Designing a nanobody against holo-[acyl-carrier-protein] synthase

The target is holo-[acyl-carrier-protein] synthase from Ignavibacteria, possibly a single domain of it: MIVGTGVDIIEIDRIQKSIERYEDRFLNKIYTPTEIEYCSAKADKYRRFAARWAIKEAVYKALMKFDETIAWKDISVKNDSDGAPVLEELEKITRIKEMGISVHITLSHSNNYAVAMAIAEK

The starting nanobody, numbered sequentially along the chain: QVQLVESGGGLVQAGDSLRVSCAGSGFDFEFELMGWFRQAPGKEREFVASITSGGSTNYADSVRGRFTISRDNAESMMYLQMNSLKPEDTAVYYCAASPLDFSGQGNENLWLYWGQGTQVTVSS

Every structure here is predicted, and every outcome comes from comparing computed interfaces, with nothing measured.

Round 1 makes two swaps in the binder's CDR3 loop, L100V and N107R, and ranks far lower than the starting sequence. Leu100 rests against the target's Ile15, Phe26 and Trp53, whereas the shorter valine keeps Trp53 and trades the others for Ile10. Asn107 hydrogen-bonds to the target's Tyr60 and the backbone of Glu68 and Ile70, and arginine keeps only the Ile70 bond. Either loss could be responsible.

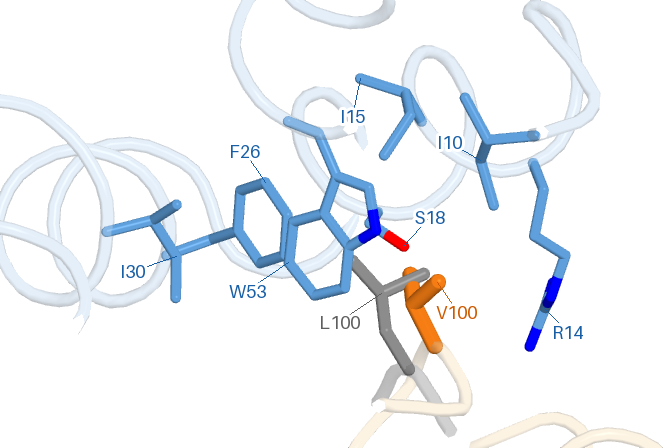
L100V near target Ile15, Phe26 and Trp53, with the old side chain gray, the new one orange and target residues blue. The close-ups each come from a single predicted structure, whose polar contacts are dashed; the text follows the consensus of the predictions, so the two can differ.

In round 2, G26N in CDR1 and F102I in CDR3 leave the ranking about level, and the parent sequence stays. Gly26 only grazes the target's Tyr22, so it has little to lose. Isoleucine meets the target's Trp53 and Trp72 just as Phe102 does, suggesting that a hydrophobic side chain can serve here without a ring.

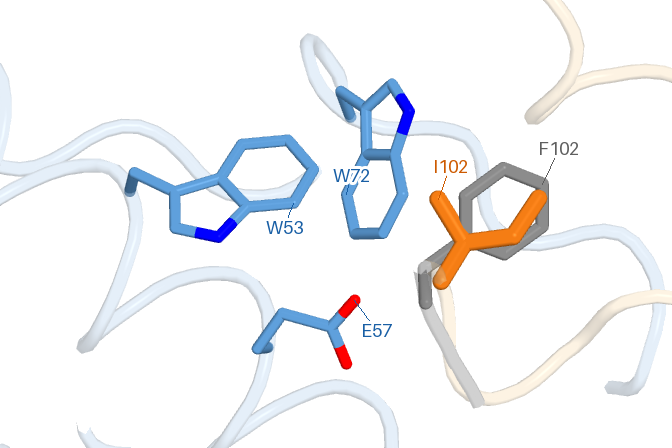
F102I with target Trp53, Glu57 and Trp72.

Round 3 pairs S103R with N109D, both in CDR3, and ranks lower. Arginine preserves Ser103's backbone bond to the target's Glu57, but puts a positive charge against Lys61. Aspartate gives up Asn109's hold on the target's Thr69 and Ala71 for a backbone bond to Lys29, which may be a poor trade.

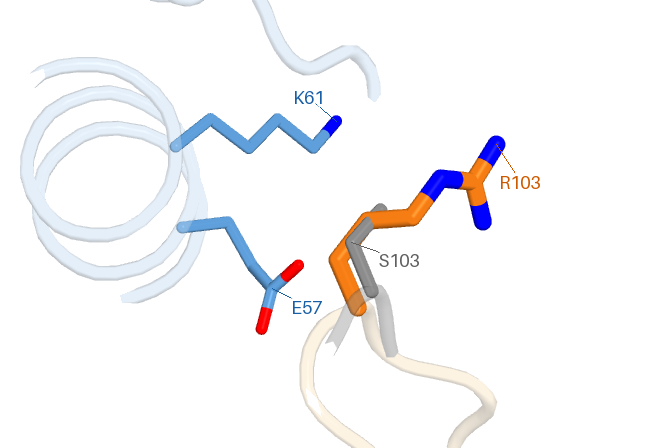
S103R with target Glu57 and Lys61.

E32Q in CDR1 and G104P in CDR3 send round 4 far down the ranking. In the parent sequence, Glu32 hydrogen-bonds to the target's Tyr22, and Gly104 brushes Tyr60 and Met64. The variant has no reliable predicted pose, so we can only guess whether the lost charge or the stiffer backbone matters.

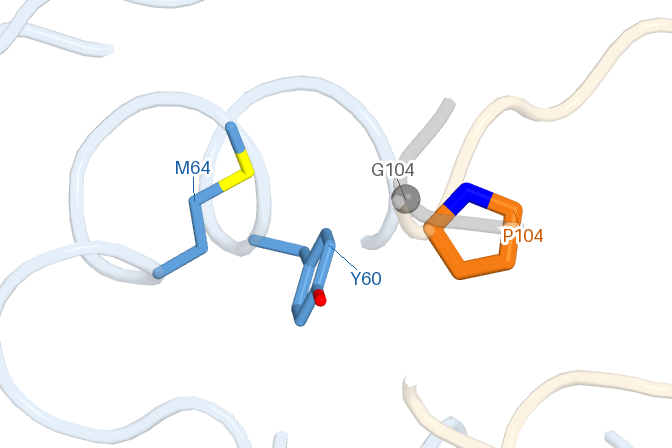
G104P with target Tyr60 and Met64.

Round 5, with D28Y in CDR1 and G104I, ranks lower. Tyrosine exchanges Asp28's salt bridge to the target's Arg21 for packing on Arg21 and Tyr22, and isoleucine settles against Tyr60 and Met64. Meanwhile the binder's Leu100 loses Ile15 and its Phe102 loses Trp53, so the added bulk may disturb a fit that already works.

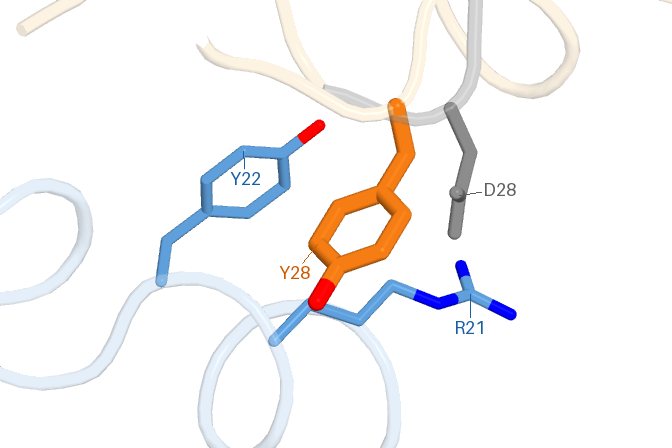
D28Y with target Arg21 and Tyr22.

Round 6 combines E32R with L110D in CDR3 and lands far lower. Leu110 normally lies against the target's Tyr60, Ala71 and Trp72, a greasy patch where burying a charge should be costly. The variant cannot be placed with confidence, though, and it also reverses the charge at position 32.

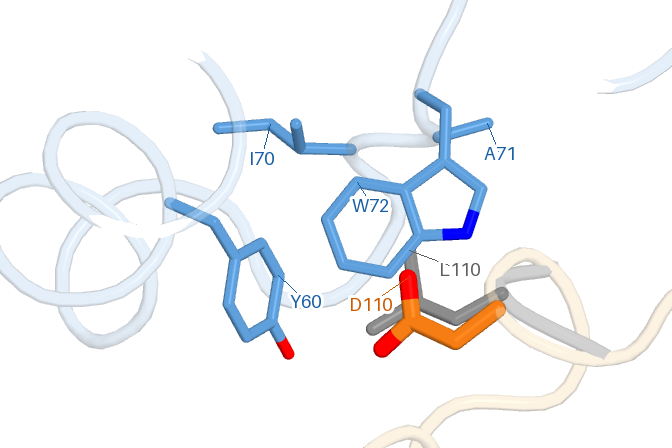
L110D laid onto the earlier design's pose, with target Tyr60, Ala71 and Trp72.

Round 7 repeats E32R, now with L110M, and also ranks far lower. Methionine keeps leucine's partners, and Arg32 still bonds to the target's Tyr22. These contacts explain little, although an added positive charge may sit badly on a target face rich in arginine.

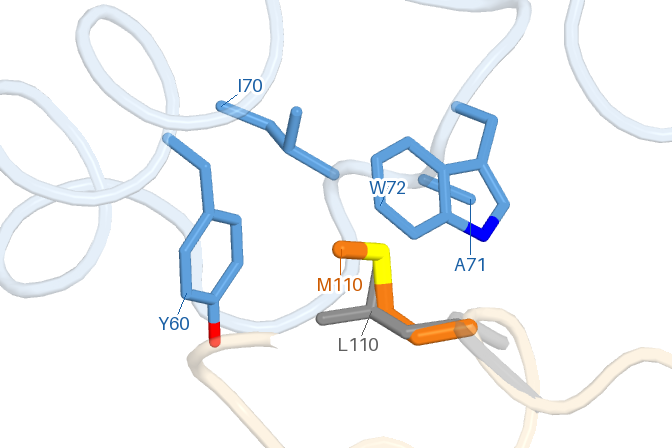
L110M with target Tyr60, Ala71 and Trp72.

The CDR3 swaps P99G and S103P put round 8 far below the parent sequence. Pro99 ordinarily leans on the target's Tyr22 and Phe26, and the variant yields no trustworthy pose. Glycine removes that packing surface, while proline at 103 lacks the backbone NH that could bond to the target's Glu57.

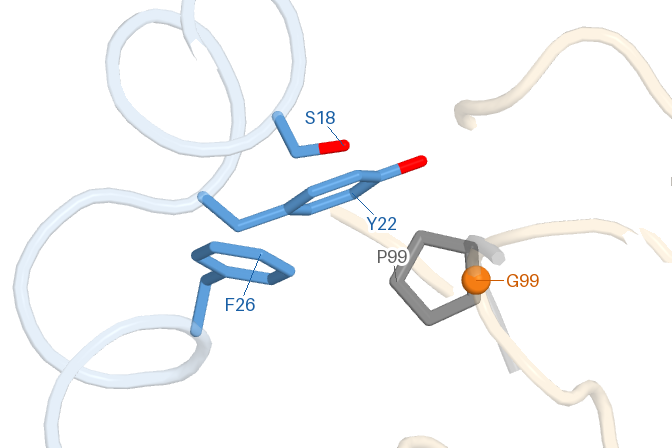
P99G with target Ser18, Tyr22 and Phe26.

Round 9 tries F102K and G104Y, and the design ranks far lower. Again the binder's placement is uncertain. Lysine would bring a charge to the target tryptophans that Phe102 covers, and tyrosine may crowd the space by Tyr60 and Met64.

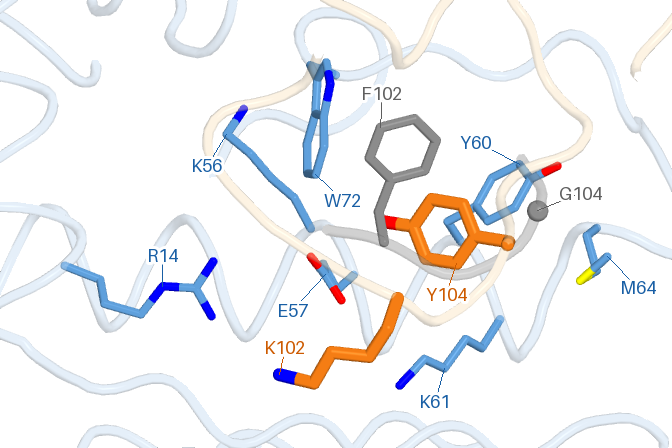
G104Y and F102K with target residues including Glu57, Tyr60, Met64 and Trp72.

Round 10 makes F29E and E30L in CDR1 and ranks higher, becoming the new parent sequence. Neither old residue touches the target consistently, nor does Glu29, but Leu30 packs against the target's Arg21, whose long hydrocarbon stem suits a leucine. The binder's Phe31 also gains Tyr22, and its Tyr113 bonds to the backbone of Arg25. The loop may be better seated, though the credit cannot be divided between the swaps.

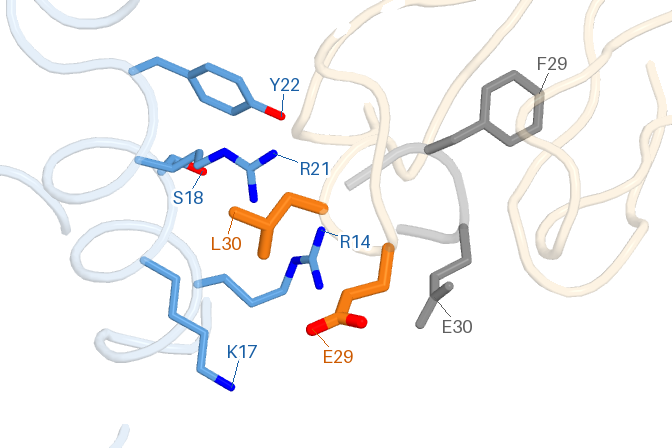
E30L and F29E, with the old binder laid onto the new pose, near target Lys17, Arg21 and Tyr22.

In round 11, S103N and Y113R, both in CDR3, rank far lower. Asparagine loses the backbone bond to the target's Glu57. Arg113 gives up tyrosine's contacts with the target's Arg25 and Lys29, and probably suffers repulsion from Arg25, which remains close.

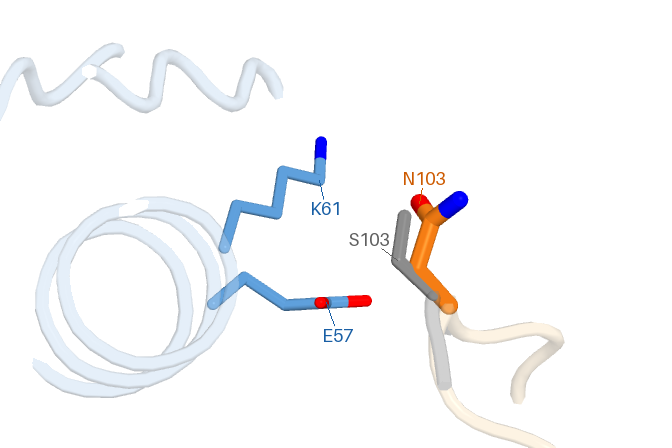
S103N with target Glu57 and Lys61.

D28M and P99H bring round 12 in below the parent sequence. Methionine cannot form the salt bridge to the target's Arg21. Histidine still meets Tyr22 and Phe26, but Pro99's backbone bond to the target's Arg14 disappears, perhaps because the loop shifts without the rigid ring.

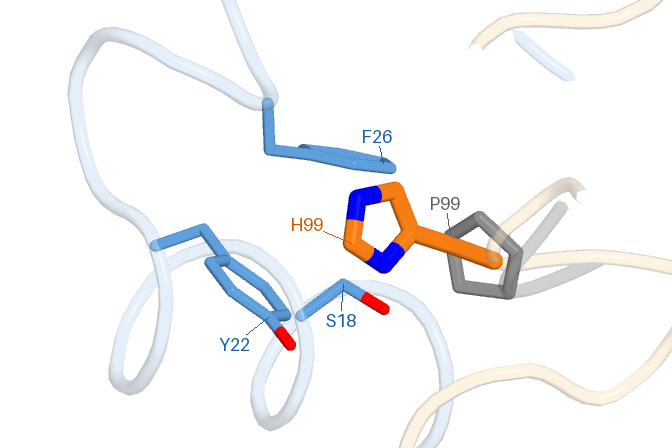
P99H with target Ser18, Tyr22 and Phe26.

Round 13 introduces L100I and L110Y and ranks far lower. Both residues keep their target partners, with Ile100 adding Arg14 and Tyr110 adding Ile70. Yet the binder's Phe102 comes away from Trp53, hinting that these differently shaped side chains unsettle their neighbors.

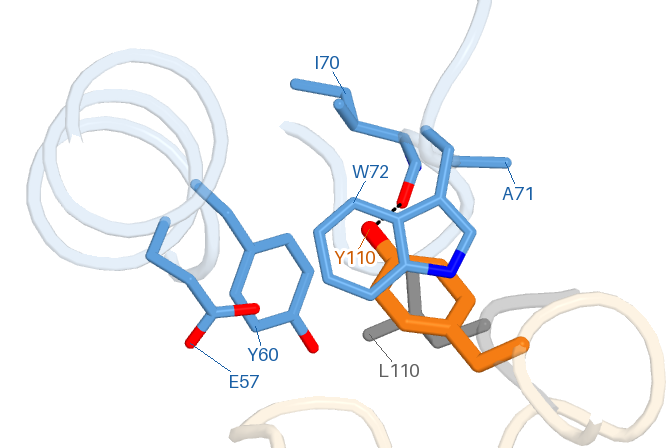
L110Y with target Tyr60, Ile70, Ala71 and Trp72.

Round 14, with D28G and M34V in CDR1, ranks neither clearly higher nor lower, and is not carried forward. Position 34 has no stable target contact either way. Glycine abandons the salt bridge to the target's Arg21, so that bridge looks dispensable, and its loss alone probably does not explain rounds 5 and 12.

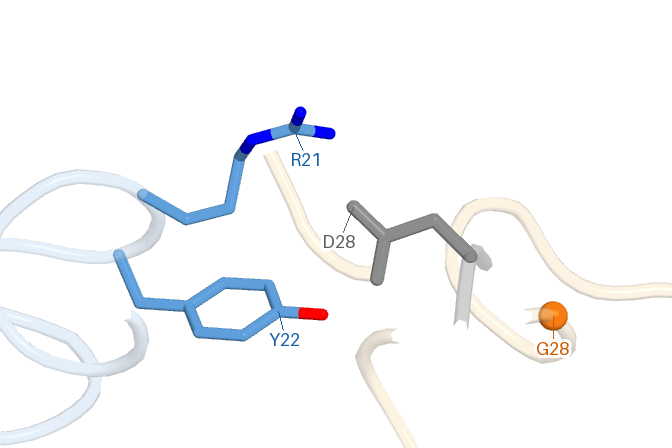
D28G with target Arg21 and Tyr22.

With N109F and L110Y, round 15 falls far down the ranking. Phenylalanine loses Asn109's bond to the backbone of the target's Thr69 and only skims the surface. Tyr110 retains leucine's contacts, but the binder's Phe102 again loses Trp53, consistent with a ring being too bulky at 110.

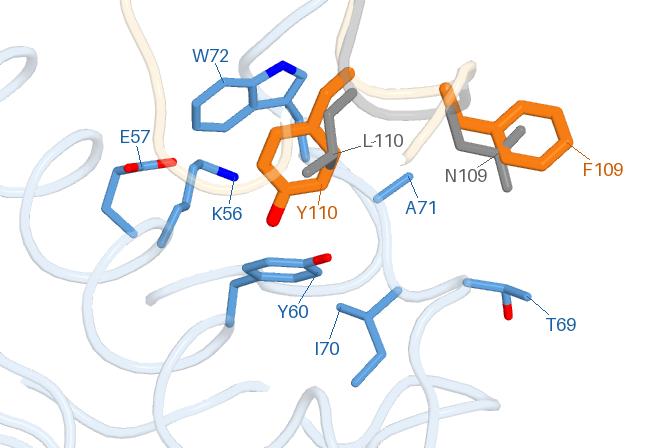
L110Y and N109F with target Tyr60, Thr69, Ala71 and Trp72.

Round 16 makes F31M and M34L in CDR1, ranks higher and takes over as the parent sequence. Met31 lies against the target's Tyr22 as phenylalanine did, and Leu34 stays clear of the target. The contacts offer no obvious cause, though the loop's internal packing may improve.

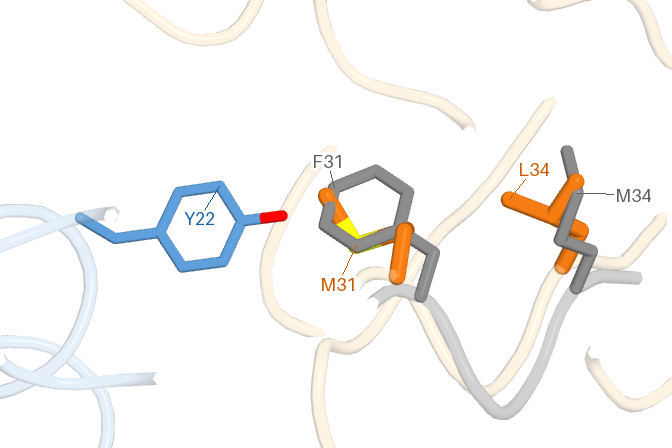
F31M and M34L, with target Tyr22.

L30G and Y113E give round 17 a lower rank. Leu30 by now packs on the target's Lys17 and Arg21 and bonds through its backbone to Arg14, nearly all of which glycine loses. Glu113 forms a salt bridge with the target's Arg25, but the binder's neighboring Leu112 lets go of Phe26, Lys29 and Ile30. The new charge pair apparently cannot make up for these losses.

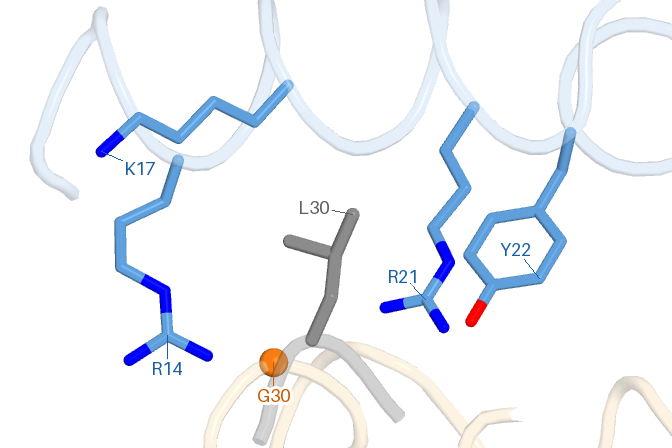
L30G with target Arg14, Lys17, Arg21 and Tyr22.

Round 18 tests F102R and Y113W and ranks far lower. Arginine keeps the target's Trp72 but loses Trp53, in line with a preference for a hydrophobic residue at 102. Tryptophan covers the target's Tyr22 and Arg25 but lacks tyrosine's bond to the Arg25 backbone.

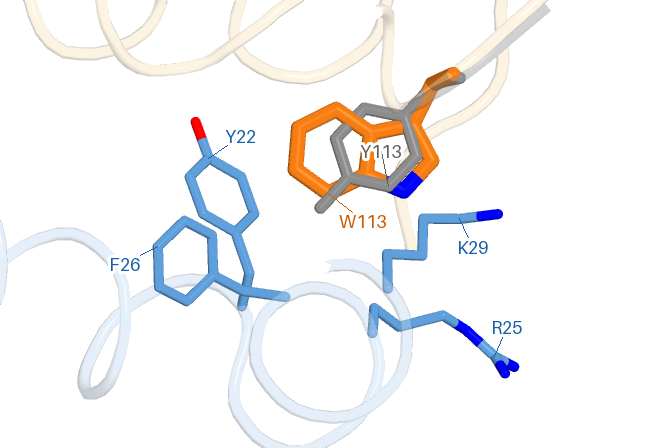
Y113W with target Tyr22, Arg25, Phe26 and Lys29.

The best design comes from round 16. It carries F29E, E30L, F31M and M34L, ranks far higher than the start and has a confidently predicted interface: QVQLVESGGGLVQAGDSLRVSCAGSGFDELMELLGWFRQAPGKEREFVASITSGGSTNYADSVRGRFTISRDNAESMMYLQMNSLKPEDTAVYYCAASPLDFSGQGNENLWLYWGQGTQVTVSS

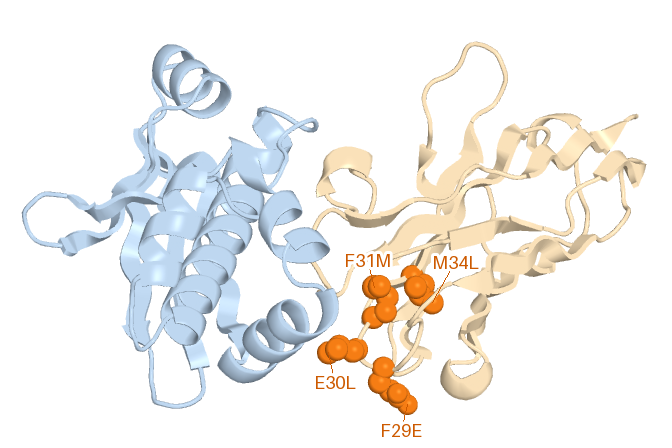
The final complex, with the target pale blue, the binder pale orange and side chains that differ from the start as orange spheres.

The predictions favor a binder whose CDR3 covers the target's aromatic surface with closely fitting hydrophobic residues. That means Pro99 against Tyr22 and Phe26, Leu100 against Ile15, Phe26 and Trp53, and phenylalanine or isoleucine at 102 against Trp53 and Trp72. Leu110 covers Tyr60, Ala71 and Trp72, and Leu112 covers Phe26, Lys29 and Ile30. Around this core, the favored loop keeps a small Ser103 bonded to the target's Glu57, glycine at 104, asparagines at 107 and 109 bonded to the target backbone from Glu68 to Ile70, and Tyr113 at Arg25.

CDR1 is where the predicted gains arise. The favored version sets Leu30 along the target's Lys17 and Arg21 and Met31 against Tyr22, and keeps Glu32, which ends up in a salt bridge with Arg14.

Since every swap came in a pair, the warnings are inferences. The predictions discourage charges in the hydrophobic core, positive residues facing the target's arginines and lysines, extra bulk at binder positions 104 and 110, and moving prolines into or out of CDR3.